This document concerns a 77-residue minibinder against the large ribosomal subunit protein eL30.

Target sequence: MVATKKTKKSLESINSRLQLVMKSGKYVLGYKQTLKMIRHGKVKLVILANNCPALRKSEVEYYAMLAKTGVHHYSGNNIELGTACGKYYRVCTLAIIDPGDSDIIRNMPEQTGEK
Starting binder sequence: GDDDDDDDDDDVARFRRLAKRLIRFARRLARERGEDEDEYVRRIMRAFYRFFRRRLPRHLPPGVDEEFFEEVIREVQ

The two are predicted to dock like this:
Amino acid sequence: MVATKKTKKSLESINSRLQLVMKSGKYVLGYKQTLKMIRHGKVKLVILANNCPALRKSEVEYYAMLAKTGVHHYSGNNIELGTACGKYYRVCTLAIIDPGDSDIIRNMPEQTGEK
Amino acid sequence: GDDDDDDDDDDVARFRRLAKRLIRFARRLARERGEDEDEYVRRIMRAFYRFFRRRLPRHLPPGVDEEFFEEVIREVQ
Repeated sequence: MVATKKTKKSLESINSRLQLVMKSGKYVLGYKQTLKMIRHGKVKLVILANNCPALRKSEVEYYAMLAKTGVHHYSGNNIELGTACGKYYRVCTLAIIDPGDSDIIRNMPEQTGEK
Repeated sequence: GDDDDDDDDDDVARFRRLAKRLIRFARRLARERGEDEDEYVRRIMRAFYRFFRRRLPRHLPPGVDEEFFEEVIREVQ
């Protein structure tokens, strides 16, 4: 991972929490699977890479808003997010269904609508 | 339609598919939340158009406006 500036420490923190989700939780990767899971009401948090295509990003955000699901805009690109997920491929969008042992949900606010 | 695969504007067809999915989701939400389906769906789709136009006006092909979304609502009903 190459974070070049002041976001490096913050990115390392979320990456560790993501790795724990990958080990102990439930998730889906990819735009279509993320929308599908949001529609079924199974998603606790959505994470979007910073280079997610604009149309895709806006659609996911609107779905998440309707479903009252939190969205986190990851500071890294889809290569960095894929690596953080322990994958050998780029990940643009992912949805966390069950964080497992990770505290990633507690440290990422849910979408507001319910507060 | 069915015979449009050869020479259709991919962007308009993409928005039609996106709209149909969103309308179906909005109907499910309306039922779950005790909202009038027709009123709720129209409100959600109108808000979506405004949300998208504001954020991504350059991604709206000429045929995708409020009337387009109204047509798609009628198609799915």

Every structure and every binding effect described here was calculated by computer; none was measured in the laboratory.

## Variant 1: L22M/I44N/F48Y

Three mutations were made in the starting design. On the binder's first helix, Leu22 packed against target Tyr62 and Tyr63. On its second helix, Ile44 packed on target Tyr62 and Leu66, while Phe48 lay against Tyr62; the backbones of both residues also hydrogen-bonded to Tyr62.

The variant was predicted to destabilize the complex strongly, so the starting design remained the current lead. Met22 still met both tyrosines, but Asn44 kept only Leu66, and Tyr48 kept its packing without the backbone hydrogen bond. Placing polar groups among greasy and aromatic side chains probably contributed, though the three effects cannot be separated.

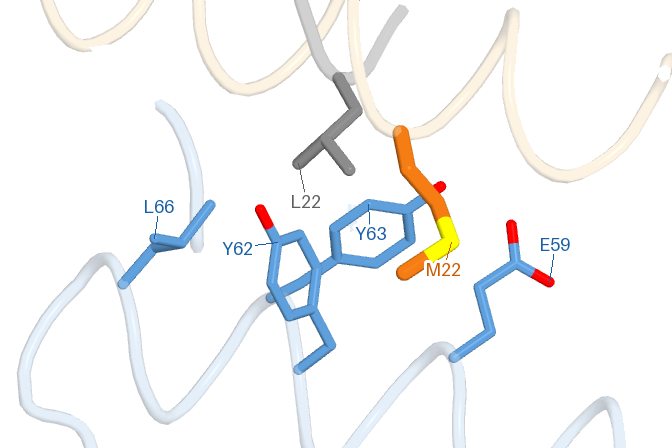
The L22M mutation near target Glu59, Tyr62, Tyr63 and Leu66, with the old side chain in gray, the new one in orange and the target's residues in blue. The close-ups each come from a single predicted structure, whose polar contacts are dashed; only those that persist from model to model count as bonds in the text.

## Variant 2: G1S/L18V/R28E

Gly1, in the loop at the start of the binder, had no steady contact with the target. Leu18, on helix 1, packed on target Glu59. Arg28, further along that helix, used its side chain to hydrogen-bond to the backbone of target Arg39, which placed two positive residues near each other.

Predicted affinity rose, and all three mutations were carried forward in the new current lead. Val18 now packed on both Leu55 and Glu59, and Glu28 formed a salt bridge with Arg39. Exchanging like charges for opposite ones is a plausible source of the gain, but the mutations were made together and none can claim it alone. Ser1 still touched nothing steadily.

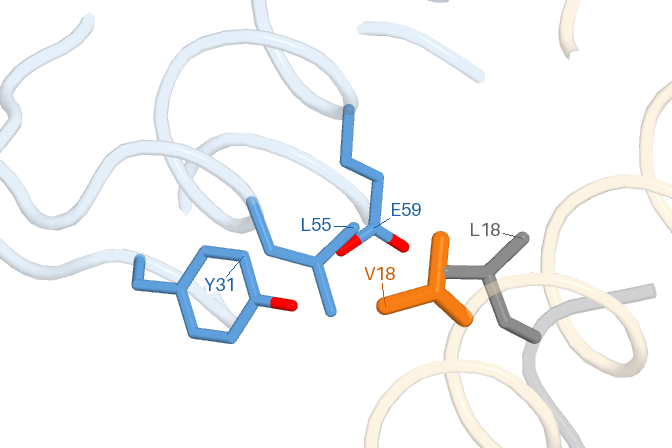
The L18V mutation near target Tyr31, Leu55 and Glu59.

## Variant 3: R21I/L22I/F25L

This variant changed three neighbors on helix 1. In the current lead, Arg21 formed a salt bridge with target Glu59 and a hydrogen bond with Tyr31, despite lying near the positive Lys32; its backbone also hydrogen-bonded to Tyr63. Leu22 packed on Tyr62 and Tyr63, and Phe25 on Arg39, Tyr63 and Leu66.

The predicted loss of affinity was large, and the lead did not change. The model could not place this variant reliably on the target, so its new contacts cannot be described. Isoleucine cannot replace arginine's charge, which may be part of the reason, but the shares of the three mutations remain unknown.

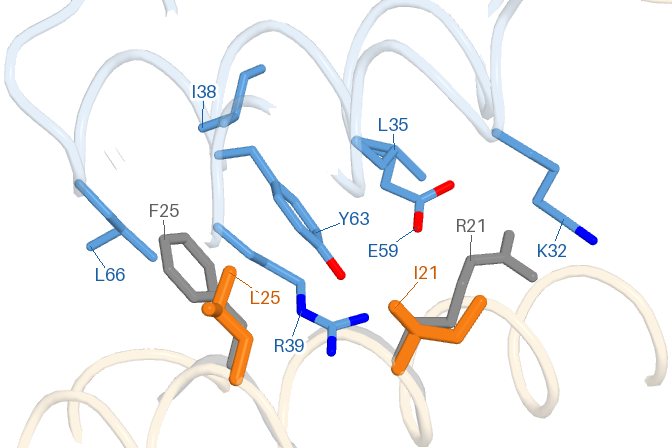
The R21I and F25L mutations, laid onto the earlier design's pose, near target Lys32, Leu35, Ile38, Arg39, Glu59, Tyr63 and Leu66.

## Variant 4: H59F

His59 sat in the loop after helix 2, where it packed on target Ala54. The mutation exchanged its ring for phenylalanine's larger, fully nonpolar one.

The change was predicted to destabilize the complex, and His59 was retained. Phe59 still packed on Ala54, so the contacts do not explain the loss.

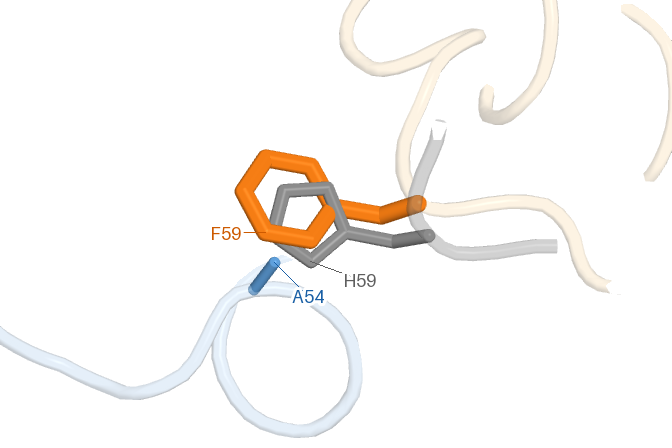
The H59F mutation near target Ala54.

## Variant 5: F15W/F25R/H59A

Phe15, on helix 1, packed on target Leu55. Phe25 covered Arg39, Tyr63 and Leu66, and His59 rested on Ala54. The mutations enlarged the first aromatic ring, replaced the second with a positive chain and trimmed the histidine to a methyl group.

Predicted affinity fell sharply, leaving the lead as it was. Trp15 kept Leu55, whereas Ala59 lost its steady contact. Arg25 gave up Leu66 and brought its charge close to that of Arg39, a likely source of repulsion, although the other two mutations may also have contributed.

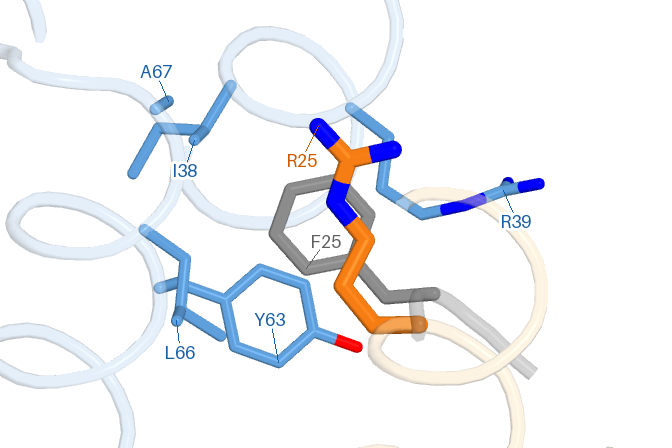
The F25R mutation near target Ile38, Arg39, Tyr63, Leu66 and Ala67.

## Variant 6: L22E/I44F/L56I

Leu22 and Ile44 both packed against target Tyr62, with Leu22 also reaching Tyr63 and Ile44 reaching Leu66. Leu56, in the loop after helix 2, packed on Ala54. Here the first became acidic, the second aromatic and the third a differently branched chain of the same size.

The complex was predicted to be much less stable, and none of the mutations was kept. No dependable placement on the target emerged, so contacts cannot be compared. A charged Glu22 would fit poorly in a greasy, aromatic setting, but that inference does not isolate its effect from the other two.

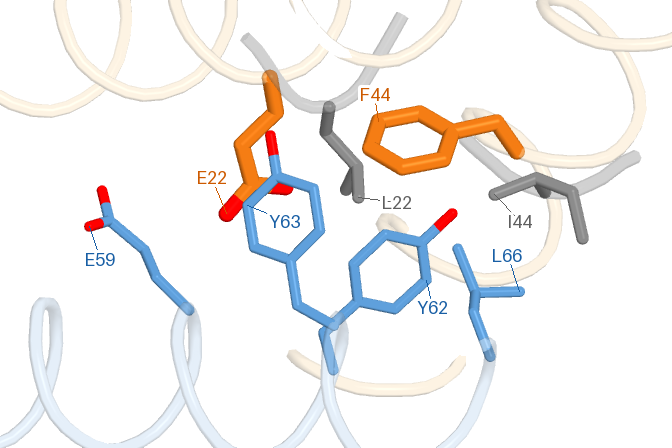
The L22E and I44F mutations near target Glu59, Tyr62, Tyr63 and Leu66.

## Variant 7: A47G

Ala47, on helix 2, only grazed target Tyr62. The mutation removed its methyl group, leaving glycine.

This variant was predicted to stabilize the complex and became the current lead, adding A47G to the three earlier mutations. Gly47 still made only slight contact with Tyr62, while binder Phe51 gained packing on Glu61. The smaller residue may have let the helix settle better against the target, though glycine usually makes a helix more flexible.

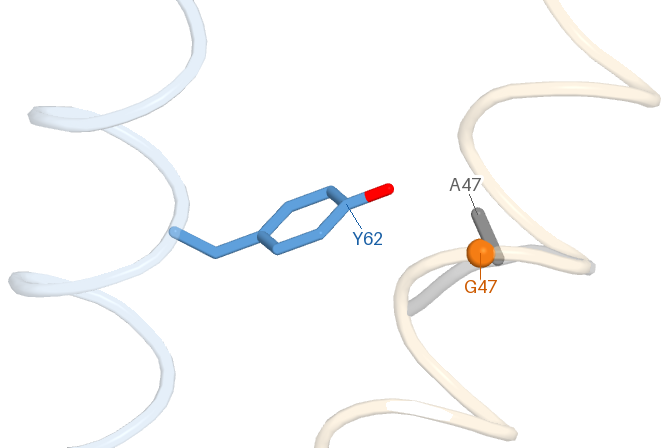
The A47G mutation near target Tyr62.

## Variant 8: F48V

In the current lead, Phe48 packed on target Ser58, Glu59 and Tyr62, and its backbone hydrogen-bonded to Tyr62. Valine offered a smaller, non-aromatic side chain.

Predicted affinity fell, so Phe48 stayed. Val48 kept the backbone hydrogen bond and Tyr62 but no longer packed on Ser58 or Glu59. The likeliest reason is size: valine covers less surface than phenylalanine.

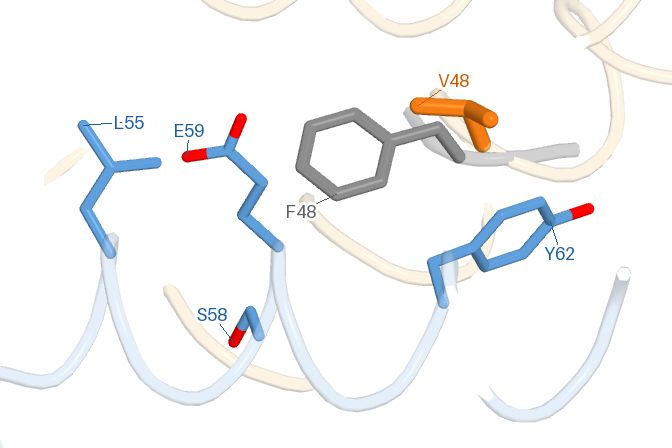
The F48V mutation near target Leu55, Ser58, Glu59 and Tyr62.

## Variant 9: L22V

This single mutation shortened Leu22, the helix 1 residue that packed on target Tyr62 and Tyr63, while keeping it nonpolar.

The variant was predicted to destabilize the complex strongly, and the lead held. Val22 still touched both tyrosines, so the list of contacts alone does not account for so large a loss. Valine's smaller side chain may have filled the space beside them less well.

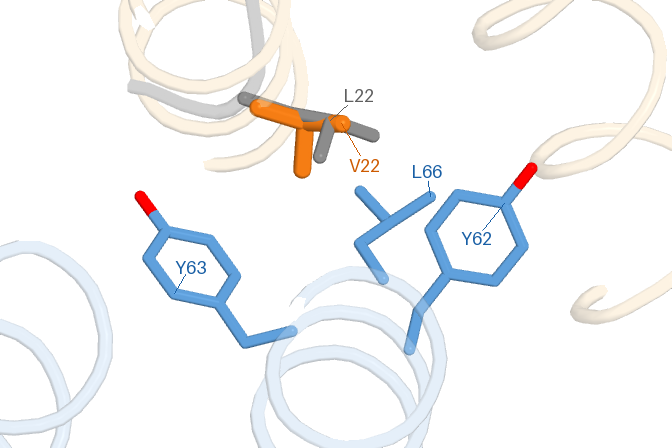
The L22V mutation near target Tyr62, Tyr63 and Leu66.

## Variant 10: E67A

Glu67 lay on the binder's third helix and had no steady contact with the target. Alanine removed its negative charge and most of its side chain.

Predicted affinity was essentially unchanged, and the mutation was not adopted. Ala67 made no steady contact either, which fits a position away from the interface.

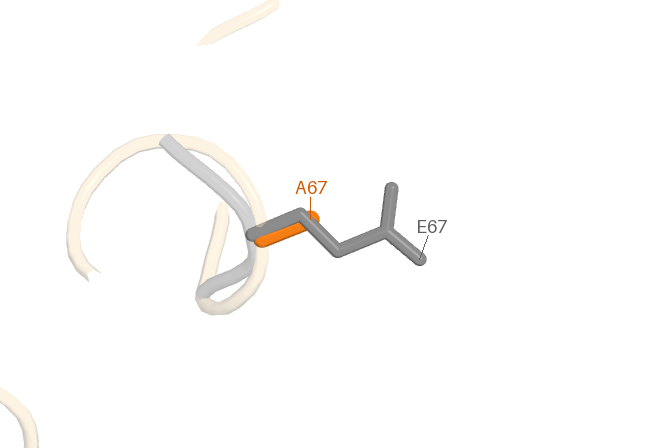
The E67A mutation, with no target residue close enough to be drawn.

## Variant 11: I44V

Ile44 packed on target Tyr62 and Leu66, and its backbone hydrogen-bonded to Tyr62. Valine kept the branched, nonpolar character but was one carbon smaller.

The model predicted no meaningful change in affinity, and Ile44 was retained. Val44 preserved the backbone hydrogen bond and the packing on Leu66, though not that on Tyr62. Its similar shape and greasy character probably made the exchange tolerable.

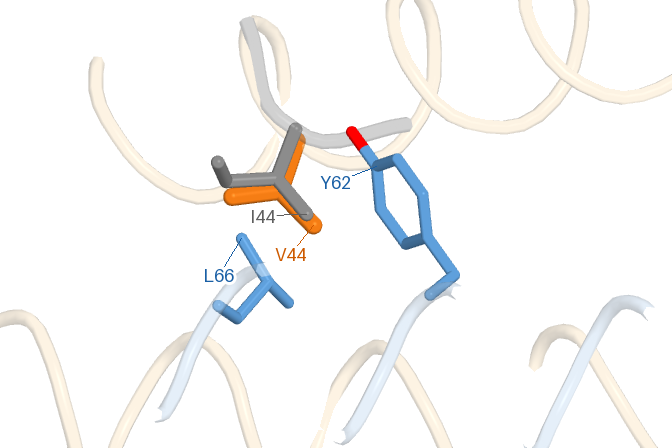
The I44V mutation near target Tyr62 and Leu66.

## Variant 12: R14A/F15Y/P57A

Arg14 made only marginal contact with target Leu55, while its neighbor Phe15 packed firmly on that residue. Pro57, in the loop after helix 2, had no steady contact. The mutations shortened Arg14, added a hydroxyl group to Phe15's ring and replaced the rigid proline.

Predicted affinity fell, and none of the three was carried forward. Ala14 and Tyr15 touched Leu55 much as before, and Ala57 remained without contact. Elsewhere, Phe48 lost Ser58 and His59 lost Ala54, but nothing shows which mutation was responsible.

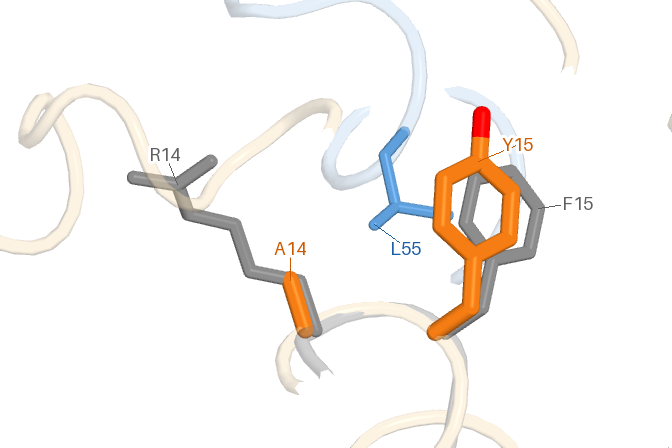
The R14A and F15Y mutations near target Leu55.

## Variant 13: F25L

Phe25 packed on target Arg39, Tyr63 and Leu66. This mutation, made alone, replaced its aromatic ring with leucine's smaller nonpolar chain.

A large drop in affinity was predicted, and Phe25 remained. Leu25 still packed on Arg39 and Tyr63 but lost Leu66. The site probably needs the breadth of an aromatic ring, since a greasy side chain was not enough.

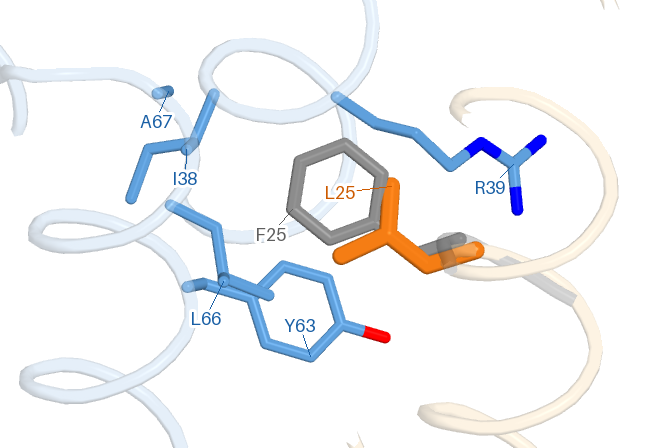
The F25L mutation near target Ile38, Arg39, Tyr63, Leu66 and Ala67.

## Variant 14: L56H

Leu56 packed on target Ala54 from the loop after helix 2. Histidine introduced a polar ring in its place.

Predicted affinity was about level with that of the lead, which was left unchanged. His56 kept the packing on Ala54, and binder Phe52 gained contact with the same residue. Preserved packing may explain why the loss of leucine's greasy chain mattered little.

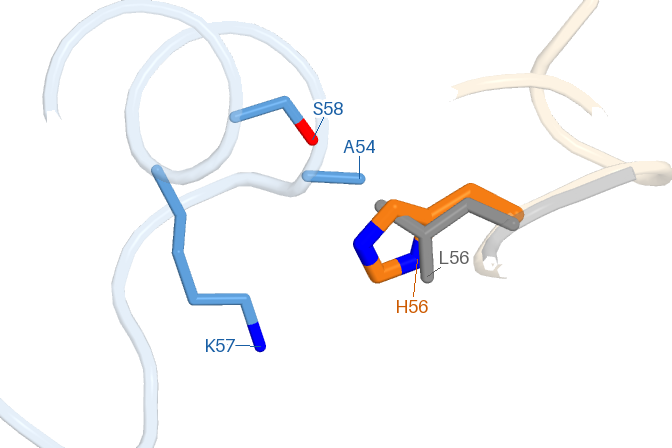
The L56H mutation near target Ala54, Lys57 and Ser58.

## Variant 15: R21H

Arg21 joined a salt bridge to target Glu59 with a side-chain hydrogen bond to Tyr31 and a backbone hydrogen bond to Tyr63. Histidine is shorter and usually carries less positive charge.

The mutation was predicted to destabilize the complex, so Arg21 stayed. His21 kept only the backbone hydrogen bond to Tyr63. Losing the charge pairing with Glu59 is the probable reason.

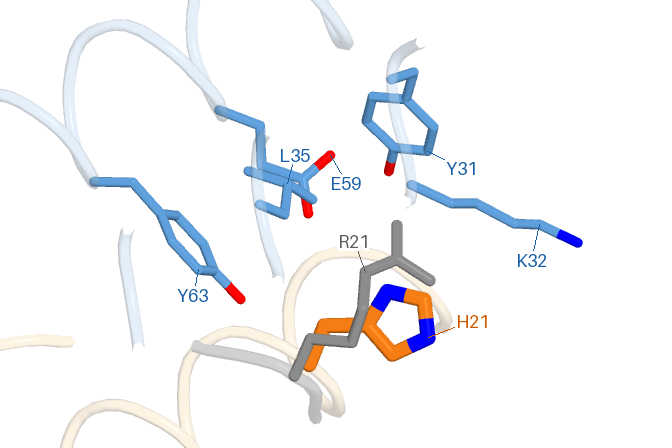
The R21H mutation near target Tyr31, Lys32, Leu35, Glu59 and Tyr63.

## Variant 16: R21M/I44S/R55Y

Arg21 again lost its charge, this time to methionine. Ile44, which packed on target Tyr62 and Leu66, became the small, polar serine. Arg55, on helix 2, formed a salt bridge with Glu61 and was replaced by an uncharged tyrosine.

The variant was predicted to bind far more weakly, and the lead was kept. The model gave no trustworthy placement, so new contacts cannot be assigned. Two arginines that paired with acidic target residues were gone, which plausibly hurt, but I44S changed at the same time.

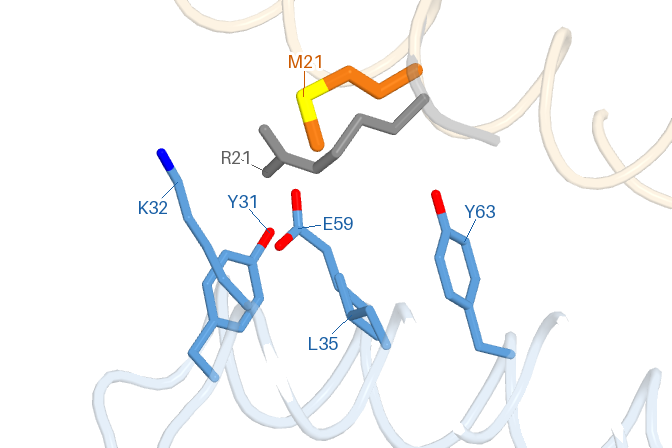
The R21M mutation near target Tyr31, Lys32, Leu35, Glu59 and Tyr63.

## Variant 17: R33K

Arg33, on helix 1, used its side chain to hydrogen-bond to the backbone of target Leu66. Lysine kept the positive charge but offered a different polar group.

Predicted affinity was nearly identical, and Arg33 was retained. Lys33 had no steady contact with the target, which suggests that the lost hydrogen bond contributed little.

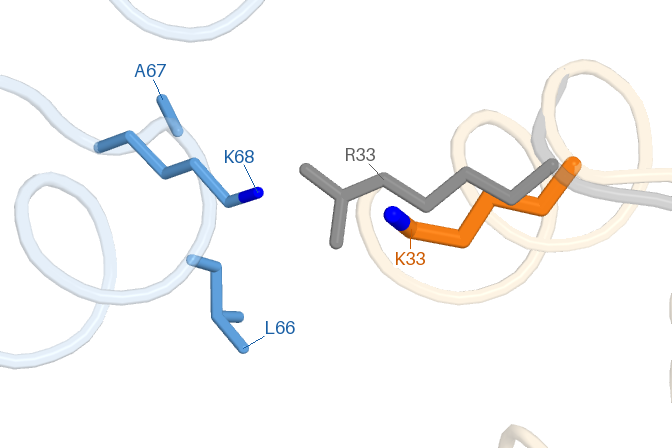
The R33K mutation near target Leu66, Ala67 and Lys68.

## The best design

The best design overall was the lead established by A47G. It carried G1S, L18V, R28E and A47G, and its predicted affinity was far higher than that of the starting design.

Final binder sequence: SDDDDDDDDDDVARFRRVAKRLIRFARELARERGEDEDEYVRRIMRGFYRFFRRRLPRHLPPGVDEEFFEEVIREVQ

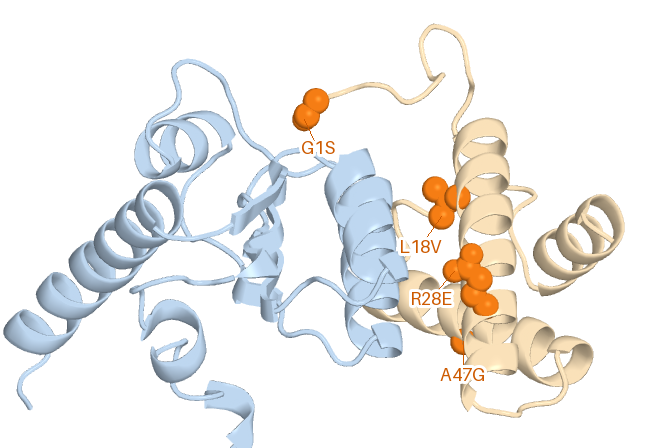
The whole final complex, with the target in pale blue, the binder in pale orange and the side chains that differ from the start shown as orange spheres.

## What this target wants from a binder

The predictions favor a nonpolar core on two binder helices, set against target Tyr62, Tyr63 and Leu66. Position 22 calls for leucine: valine alone was costly, and methionine, isoleucine and glutamate all appeared in poor combinations. Position 25 calls for phenylalanine, since leucine alone was far worse. Phenylalanine is also favored at 48, where valine lost ground. Position 44 is more forgiving, accepting isoleucine or valine; asparagine, serine and phenylalanine there were tested only within failing combinations.

Charge matters around this core. Arginine at 21 suits target Glu59 and Tyr31, and histidine was a poor substitute. Glutamate at 28 can pair with target Arg39, although its benefit was never separated from G1S and L18V. Arginine at 55 pairs with Glu61, but its importance was not tested alone.

Glycine at 47 is favored beside Tyr62. At the edge, histidine at 59 is preferred to phenylalanine for reasons the contacts do not reveal, while position 56 accepts leucine or histidine. Lysine can replace arginine at 33, and position 67 appears free to vary.

The predictions advise against shrinking the side chains at 22, 25 or 48, and against giving up the positive charge at 21. Polar or charged residues in the core, and a positive charge facing Arg39, are also best avoided, though the evidence for these last two cautions comes from combined mutations.